Reading a helical minibinder against a cytochrome b5-like domain

The surface that the binder covers is a patchwork. Helices offer acidic side chains beside small and greasy ones, a tyrosine ring sits near the middle, and loops add a tryptophan, a lysine and the residues close to the chain's end. The target is a cytochrome b5-like domain from Bilateria, a member of a family best known for holding heme. Every structure and outcome here is computed, not measured, so any effect on binding is a model's forecast.

Target sequence: MDARTSDSALPQYTLEEVADHWEAKSCWIVLFNHVYDVTEFLRKHPGGAEILLEHAGKDSTYAFQSKGHSDKAYKLLEKYCIGQLVLCERIY

Starting binder, a 91-residue minibinder: SMEEERIRLLFKILLNDINLLIKYFERYRRGEDREKNEKRIRKTLKHIKELLKRRKALSEEEVEEIKRKIKEIKEKYGEVGLDLLEEILNV

Two binder helices meet the target. On helix 1, binder Leu9 touches target Thr61, Tyr62 and Ile91, Leu10 touches Tyr62, Ile13 lies on Asp59, Asn16 on Leu15 and Leu20 on Glu16, while Arg27 pairs with Glu16. On helix 2, binder Arg40 pairs with target Asp20, Thr44 hydrogen-bonds to Lys58, His47 hydrogen-bonds to His55, and Arg54 lies on Tyr62. This is the first working design; each mutant below is compared with the working design of its moment.

1. On helix 1, what happens with I13M + D17L, a longer greasy side chain and the loss of an acid?

Prediction: the mutant scores far below the working design, which stays unchanged. Binder Met13 keeps target Asp59 and adds Tyr62 and Ile91, yet Thr44 and His47 lose their hydrogen bonds to Lys58 and His55. Asp17 had only grazed Lys58, and Leu17 has no lasting contact. Losing a negative charge near that lysine may contribute, but the two substitutions are not separated.

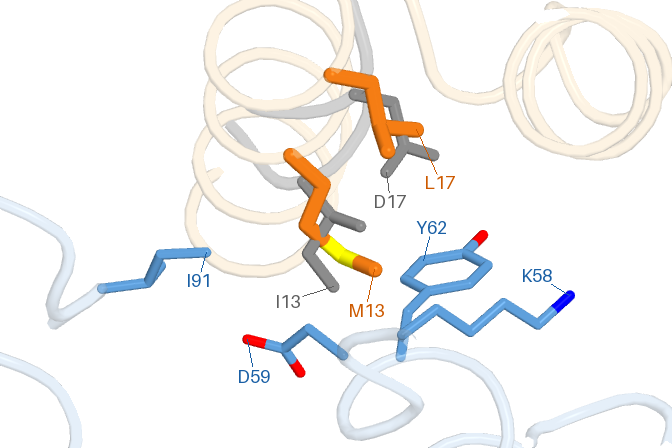
Close-up of I13M and D17L, with the old side chains in gray, the new ones in orange and target Lys58, Asp59, Tyr62 and Ile91 in blue. Throughout, dashed lines are the polar contacts of just the one model drawn; the discussion ignores those that don't recur across predictions.

2. Can helix 1 take L9F + N16A, one side chain growing into a ring and the other shrinking?

Prediction: the mutant comes out about level with the working design, and neither substitution is kept. Binder Phe9 still touches target Thr61 and Ile91 but leaves Tyr62. Ala16 only brushes Leu15, where Asn16 had rested. Phe9 remains hydrophobic, which may be why the change is tolerated.

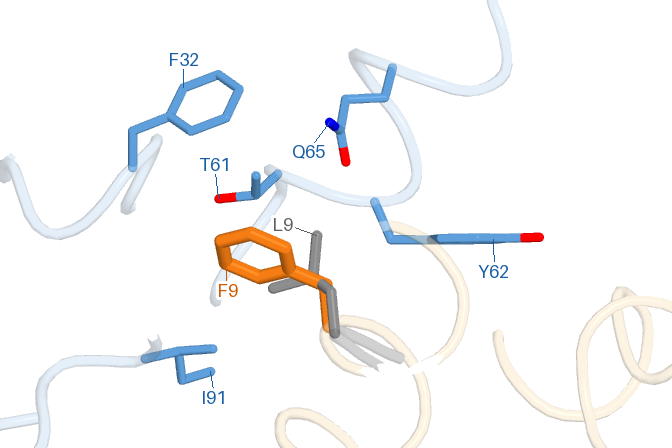
Close-up of L9F with target Phe32, Thr61, Tyr62, Gln65 and Ile91.

3. What do I13Q + R27Q do, putting a neutral amide at two places on helix 1?

Prediction: the mutant is strongly destabilized as a complex, so the working design stands. Binder Gln13 stays on target Asp59, and its side chain hydrogen-bonds to the backbone of Asp59 and Tyr62. Gln27 gives up the salt bridge with Glu16. Lys36 and Arg40 gain salt bridges with Asp20 and Glu16, while His47 loses its hydrogen bond to His55. Polar Gln13 may suit this spot less well than hydrophobic Ile13, despite its new bonds.

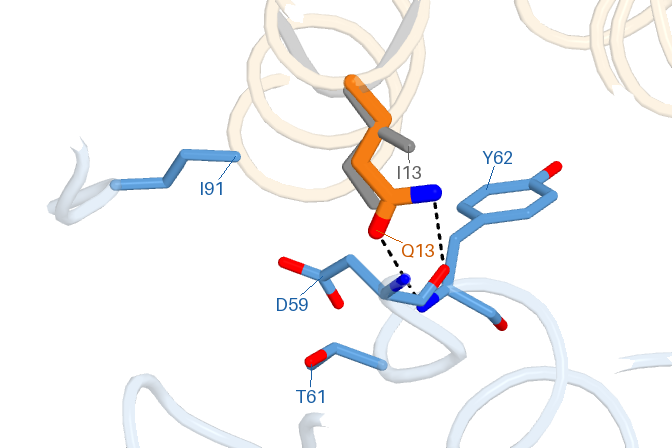
Close-up of I13Q with target Asp59, Thr61, Tyr62 and Ile91.

4. How does helix 1 fare with R6I + N16Q, a charge replaced by a greasy side chain and an amide made longer?

Prediction: predicted affinity is much lower, and both substitutions are dropped. Binder Arg6 had lain against target Gln65; Ile6 lies against Tyr62 instead. Gln16 keeps Leu15 and adds a side-chain hydrogen bond to the backbone of Glu89. Salt bridges appear from Lys36 to Asp20 and from Arg40 to Glu16, but Leu20 leaves Glu16. Losing the polar, charged end of Arg6 is a possible cost; the contacts alone do not settle it.

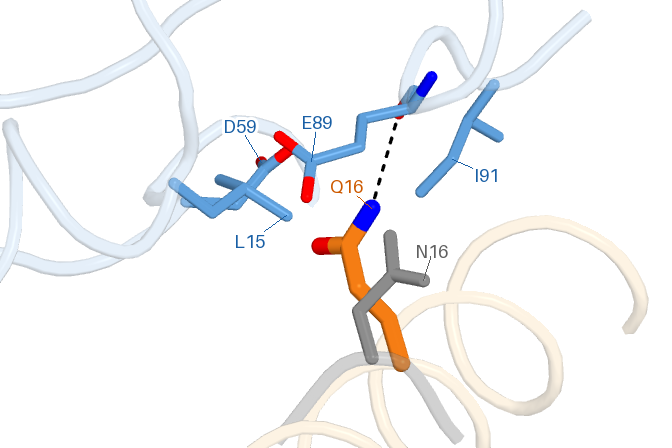
Close-up of N16Q with target Leu15, Asp59, Glu89 and Ile91.

5. On helix 2, what follows from K43N + R54H, which trade a lysine and an arginine for an amide and an imidazole ring?

Prediction: the mutant is predicted to stabilize the complex, and both substitutions are carried forward. Binder Lys43 had made only glancing contacts, including with target Trp22 and Lys58; Asn43 settles on Trp22. His54 stays on Tyr62, as Arg54 did. Removing a positive charge near Lys58 may help, though the pair is not separated.

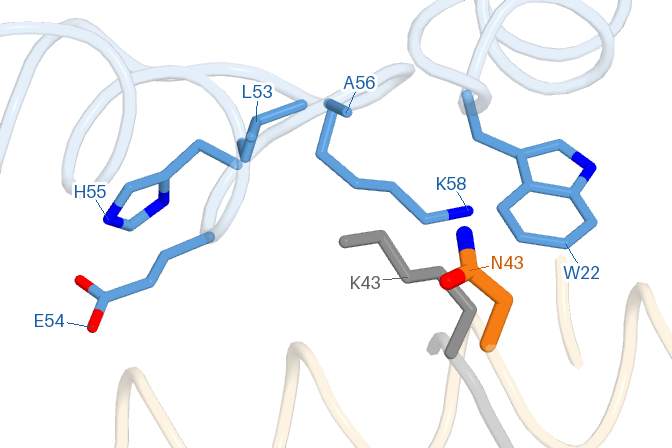
Close-up of K43N with target Trp22, Leu53, Glu54, His55, Ala56 and Lys58.

6. What if the working design takes L10P + K36S, a proline within helix 1 and a short, uncharged side chain on helix 2?

Prediction: the mutant scores below the working design, which is retained. Binder Pro10 still touches target Tyr62, and Ala57 now touches it too. Lys36 had been only marginally in contact with Asp20, and Ser36 loses even that. Since proline tends to disrupt helices, a disturbed helix 1 is a plausible reason that the contacts would not show.

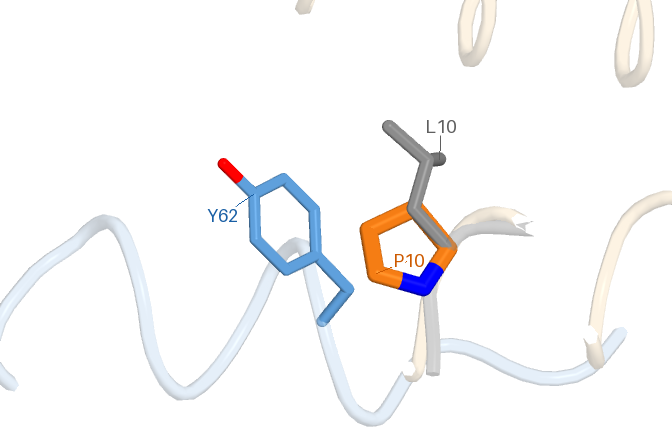
Close-up of L10P with target Tyr62.

7. Does K12R + L51Y matter, with a positive charge preserved on helix 1 and a larger aromatic side chain on helix 2?

Prediction: there is hardly any difference from the working design, and neither substitution is adopted. Binder Arg12 stays on target Ile91, as Lys12 did. Leu51 had only skimmed His55; Tyr51 meets His55, Tyr62 and Ala63, and its side chain hydrogen-bonds to the backbone of Asp59 and Ala63. Why so many added contacts bring no predicted gain is not clear from the contacts.

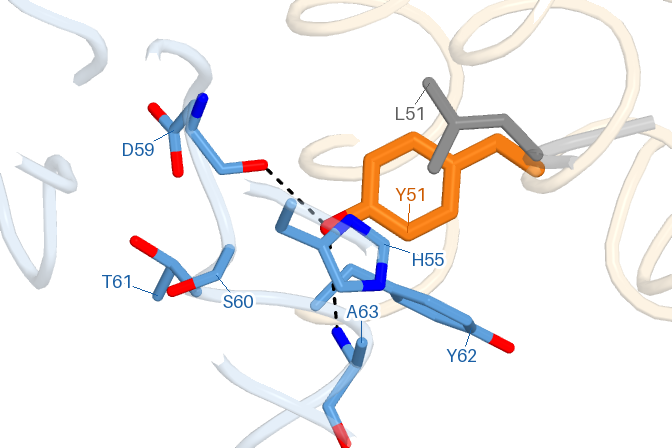
Close-up of L51Y with target His55, Asp59, Ser60, Thr61, Tyr62 and Ala63.

8. What does Y24F + L52F change, removing a hydroxyl on helix 1 and adding a ring on helix 2?

Prediction: the mutant comes out ahead, and both substitutions join the working design. Binder Tyr24 had touched target Glu16; Phe24 touches Glu16 and Ala19. Position 52 has no lasting target contact before or after. Elsewhere, Arg6 gains hydrogen bonds to Tyr62 and Ser66, and Lys36 gains a salt bridge with Asp20. The less polar ring may suit Ala19, but the share owed to Phe52 is unknown.

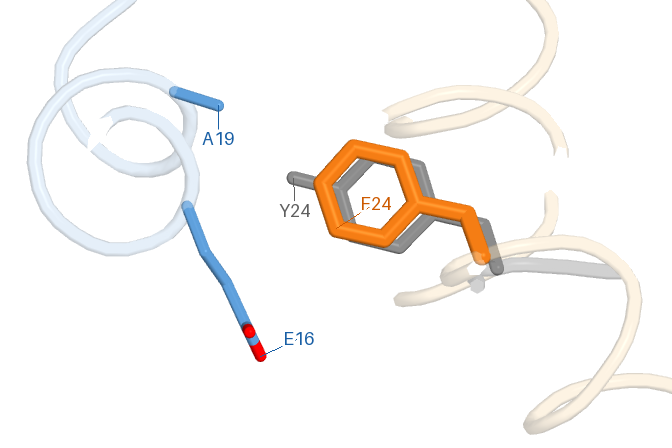
Close-up of Y24F with target Glu16 and Ala19.

9. How does the updated design respond to I13V + N43D, a trimmed side chain on helix 1 and a negative charge on helix 2?

Prediction: the mutant falls far behind, and the working design is left as it was. Binder Ile13 had touched target Asp59 and Tyr62; Val13 touches Asp59 and Ile91. Asp43 loses Trp22, Thr44 loses Lys58 altogether, and His47 loses its hydrogen bond to His55, while Leu51 gains Tyr62. The smaller Val13 may fill its place less well, but the losses on helix 2 may matter as much.

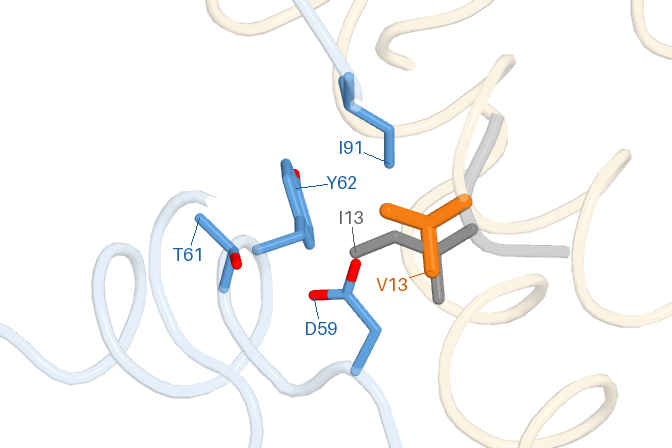
Close-up of I13V with target Asp59, Thr61, Tyr62 and Ile91.

10. What of R27K + E50Y, which keeps a positive charge on helix 1 and swaps an acid for an aromatic ring on helix 2?

Prediction: predicted affinity is about the same, and the working design does not change. Binder Lys27 keeps the salt bridge with target Glu16, and Lys23 adds another. Glu50 had sat near the like-charged Glu54; Tyr50 lies on His55 and Ala63 instead, while His47 no longer rests on His55. That loss may offset the relief of repulsion.

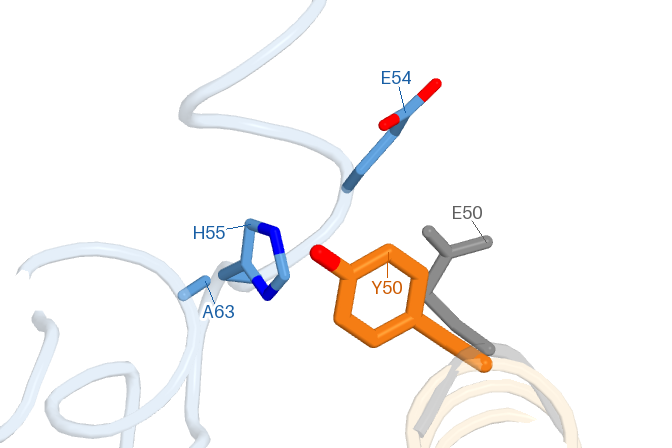
Close-up of E50Y with target Glu54, His55 and Ala63.

11. Can helix 1 do without two charges, as in R8I + D17L?

Prediction: the mutant is predicted to destabilize the complex, and the working design stays in place. Binder Arg8 had used its side chain to hydrogen-bond to the backbone of target Tyr92; Ile8 hardly meets that residue. Leu17 again finds no lasting partner. Asn43 also loses Trp22, and Thr44 loses Lys58. Hydrophobic Ile8 cannot replace the hydrogen bond, a likely part of the cost.

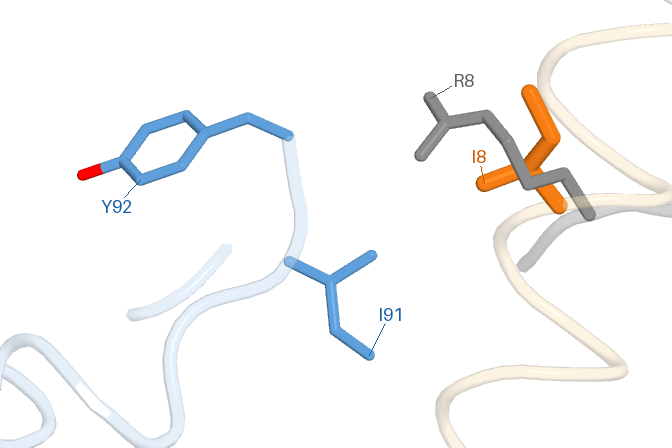
Close-up of R8I with target Ile91 and Tyr92.

12. What comes of L9E + N43K, with an acid on helix 1 and a lysine back on helix 2?

Prediction: predicted affinity is lower, and neither substitution is taken up. Binder Glu9 keeps target Ile91 but gives up Thr61 and Tyr62. Lys43 still touches Trp22. Lys12 gains a side-chain hydrogen bond to the backbone of Cys88 and Leu51 gains Tyr62, but Thr44 loses Lys58 and His47 its hydrogen bond to His55. A charge at position 9 probably fits poorly beside greasy Ile91.

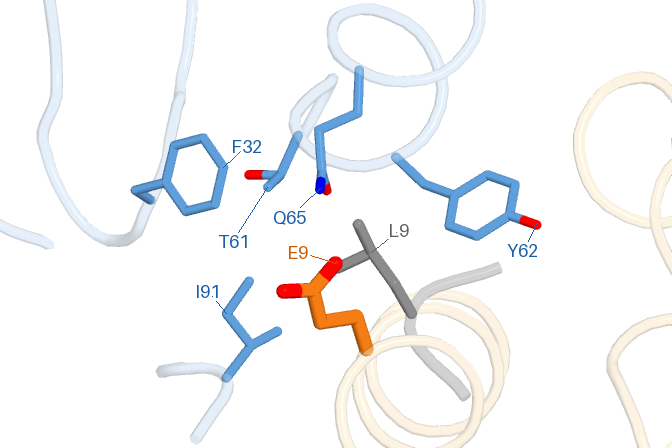
Close-up of L9E with target Phe32, Thr61, Tyr62, Gln65 and Ile91.

13. Is helix 1 sensitive to N16M + R27A, a greasier side chain and a missing charge?

Prediction: the mutant and the working design are nearly even, and the latter is kept. Binder Met16 touches target Leu15 and Ile91. Ala27 abandons Glu16, but Lys23 forms a salt bridge with it. Arg6 reaches Gln65, and Lys12 hydrogen-bonds to the backbone of Tyr92 as Arg8 loses its bond there; Leu20 leaves Glu16. The substitute salt bridge from Lys23 may cushion the loss of Arg27.

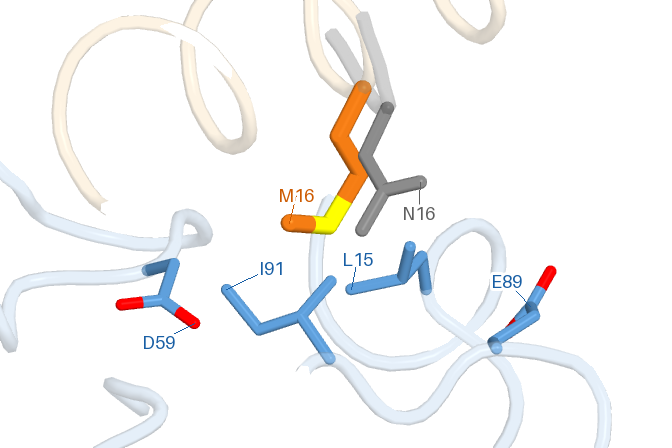
Close-up of N16M with target Leu15, Asp59, Glu89 and Ile91.

14. What do N16D + L20A do to helix 1, one adding a negative charge and the other removing bulk?

Prediction: the mutant comes out behind, so the working design is unaltered. Binder Asp16 still touches target Leu15, but Ala20 loses Leu15 and Glu16 and merely grazes Lys58. Arg6 gains Gln65, and Asn43 gains a side-chain hydrogen bond to the backbone of Ala56. The small Ala20 probably gives up useful hydrophobic contact, although Asp16 could also contribute.

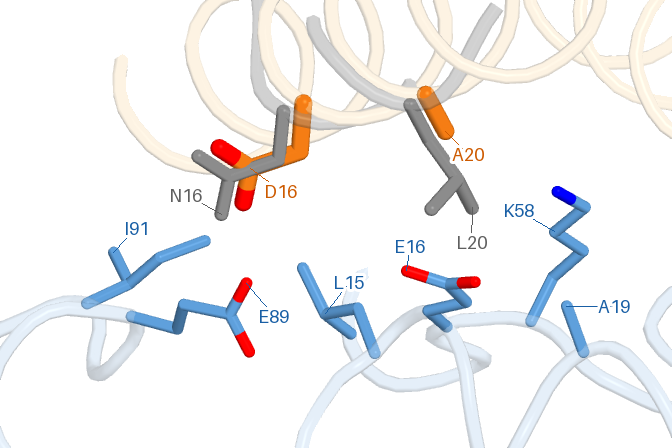
Close-up of N16D and L20A with target Leu15, Glu16, Ala19, Lys58, Glu89 and Ile91.

15. Does R27K + V91L register, a swap of like charges on helix 1 and a slightly larger residue at the binder's end?

Prediction: the score barely moves, and the working design carries on without either substitution. Binder Lys27 keeps the salt bridge with target Glu16, and Lys23 adds one. Arg6 gains Gln65. Position 91 lies in a loop with no lasting target contact in either form. The preserved positive charge at position 27 offers a simple reason for the small effect.

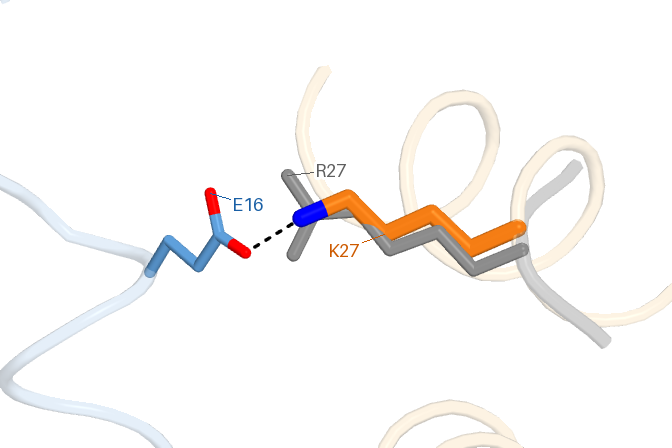
Close-up of R27K with target Glu16.

16. What happens on helix 2 with H47R + H54R, two arginines in place of two histidines?

Prediction: the mutant scores far below the working design, which keeps both histidines. Binder His47 had hydrogen-bonded to target His55 and touched Lys58; Arg47 loses His55 and stays against the like-charged Lys58. Arg54 remains on Tyr62. Lys12 gains a hydrogen bond to the backbone of Tyr92, but Asn43 loses Trp22 and Thr44 loses Lys58. Repulsion between Arg47 and Lys58 is a likely contributor.

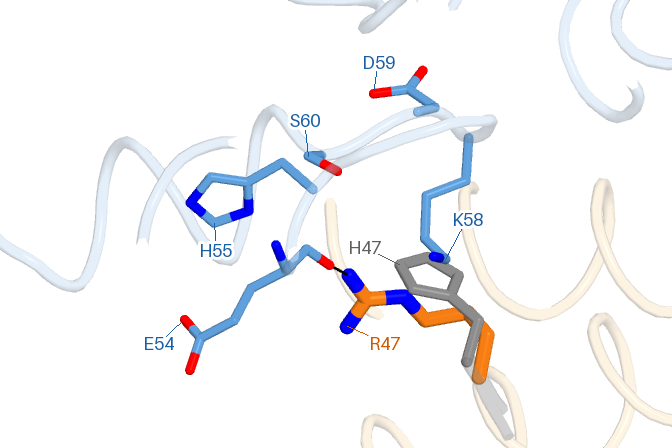
Close-up of H47R with target Glu54, His55, Lys58, Asp59 and Ser60.

17. Can L9M + L20F keep helix 1 in place, with both side chains still hydrophobic?

Prediction: the complex is predicted to be much less stable, and neither substitution is retained. Binder Met9 keeps target Thr61 and Ile91 but loses Tyr62; Phe20 keeps Leu15 and Glu16. Arg6 gains Gln65 and Lys12 the backbone of Tyr92. Meanwhile, Asn16 loses Leu15, and Phe24 loses both Glu16 and Ala19. The bulkier Phe20 may crowd its neighbors, though the pair is not separated.

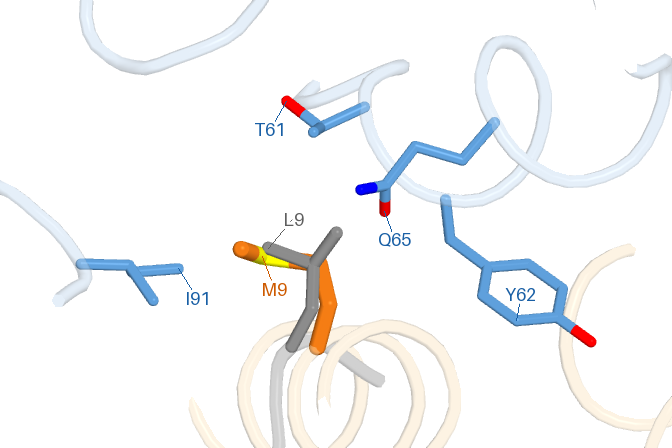
Close-up of L9M with target Thr61, Tyr62, Gln65 and Ile91.

The best design overall is therefore the starting binder with K43N + R54H + Y24F + L52F, and it scores far above the start.

Final binder sequence: SMEEERIRLLFKILLNDINLLIKFFERYRRGEDREKNEKRIRNTLKHIKELFKHRKALSEEEVEEIKRKIKEIKEKYGEVGLDLLEEILNV

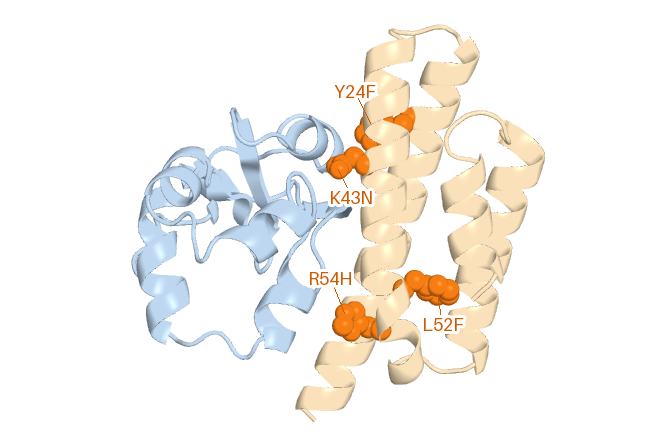
The whole final complex, with the target in pale blue, the binder in pale orange and the side chains that differ from the start as orange spheres.

What does this target want from a binder? The predictions favor a hydrophobic stripe on helix 1. Ile13 is the clearest position to leave alone: Met, Gln and Val all come with large losses, though always beside a second substitution. Position 9 should stay hydrophobic; Phe is tolerated in one pairing, whereas Glu and Met appear in weaker mutants. Leu20 looks well sized, since mutants with Ala or Phe there fall behind. Phe24 suits the patch formed by target Glu16 and Ala19, and a proline at position 10 is best avoided.

Around that stripe, charge needs matching. Positive side chains on the binder suit target Glu16 and Asp20, but no single one is proven essential: position 27 accepts Lys, and even Ala when Lys23 steps in. Arg6 and Arg8 are sensible to keep, and Asp17 is better not made Leu, with the doubt that paired substitutions leave. Position 16 is more forgiving, with Ala and Met tolerated in their pairings.

On helix 2, the predictions favor neutral Asn43 beside target Trp22, Thr44 and His47 near Lys58 and His55, and His54 on Tyr62. Extra positive charge facing Lys58 is a risk. Finally, more contacts do not guarantee a better score: Tyr51 adds several and gains nothing, so keeping the existing network intact looks the safer guide.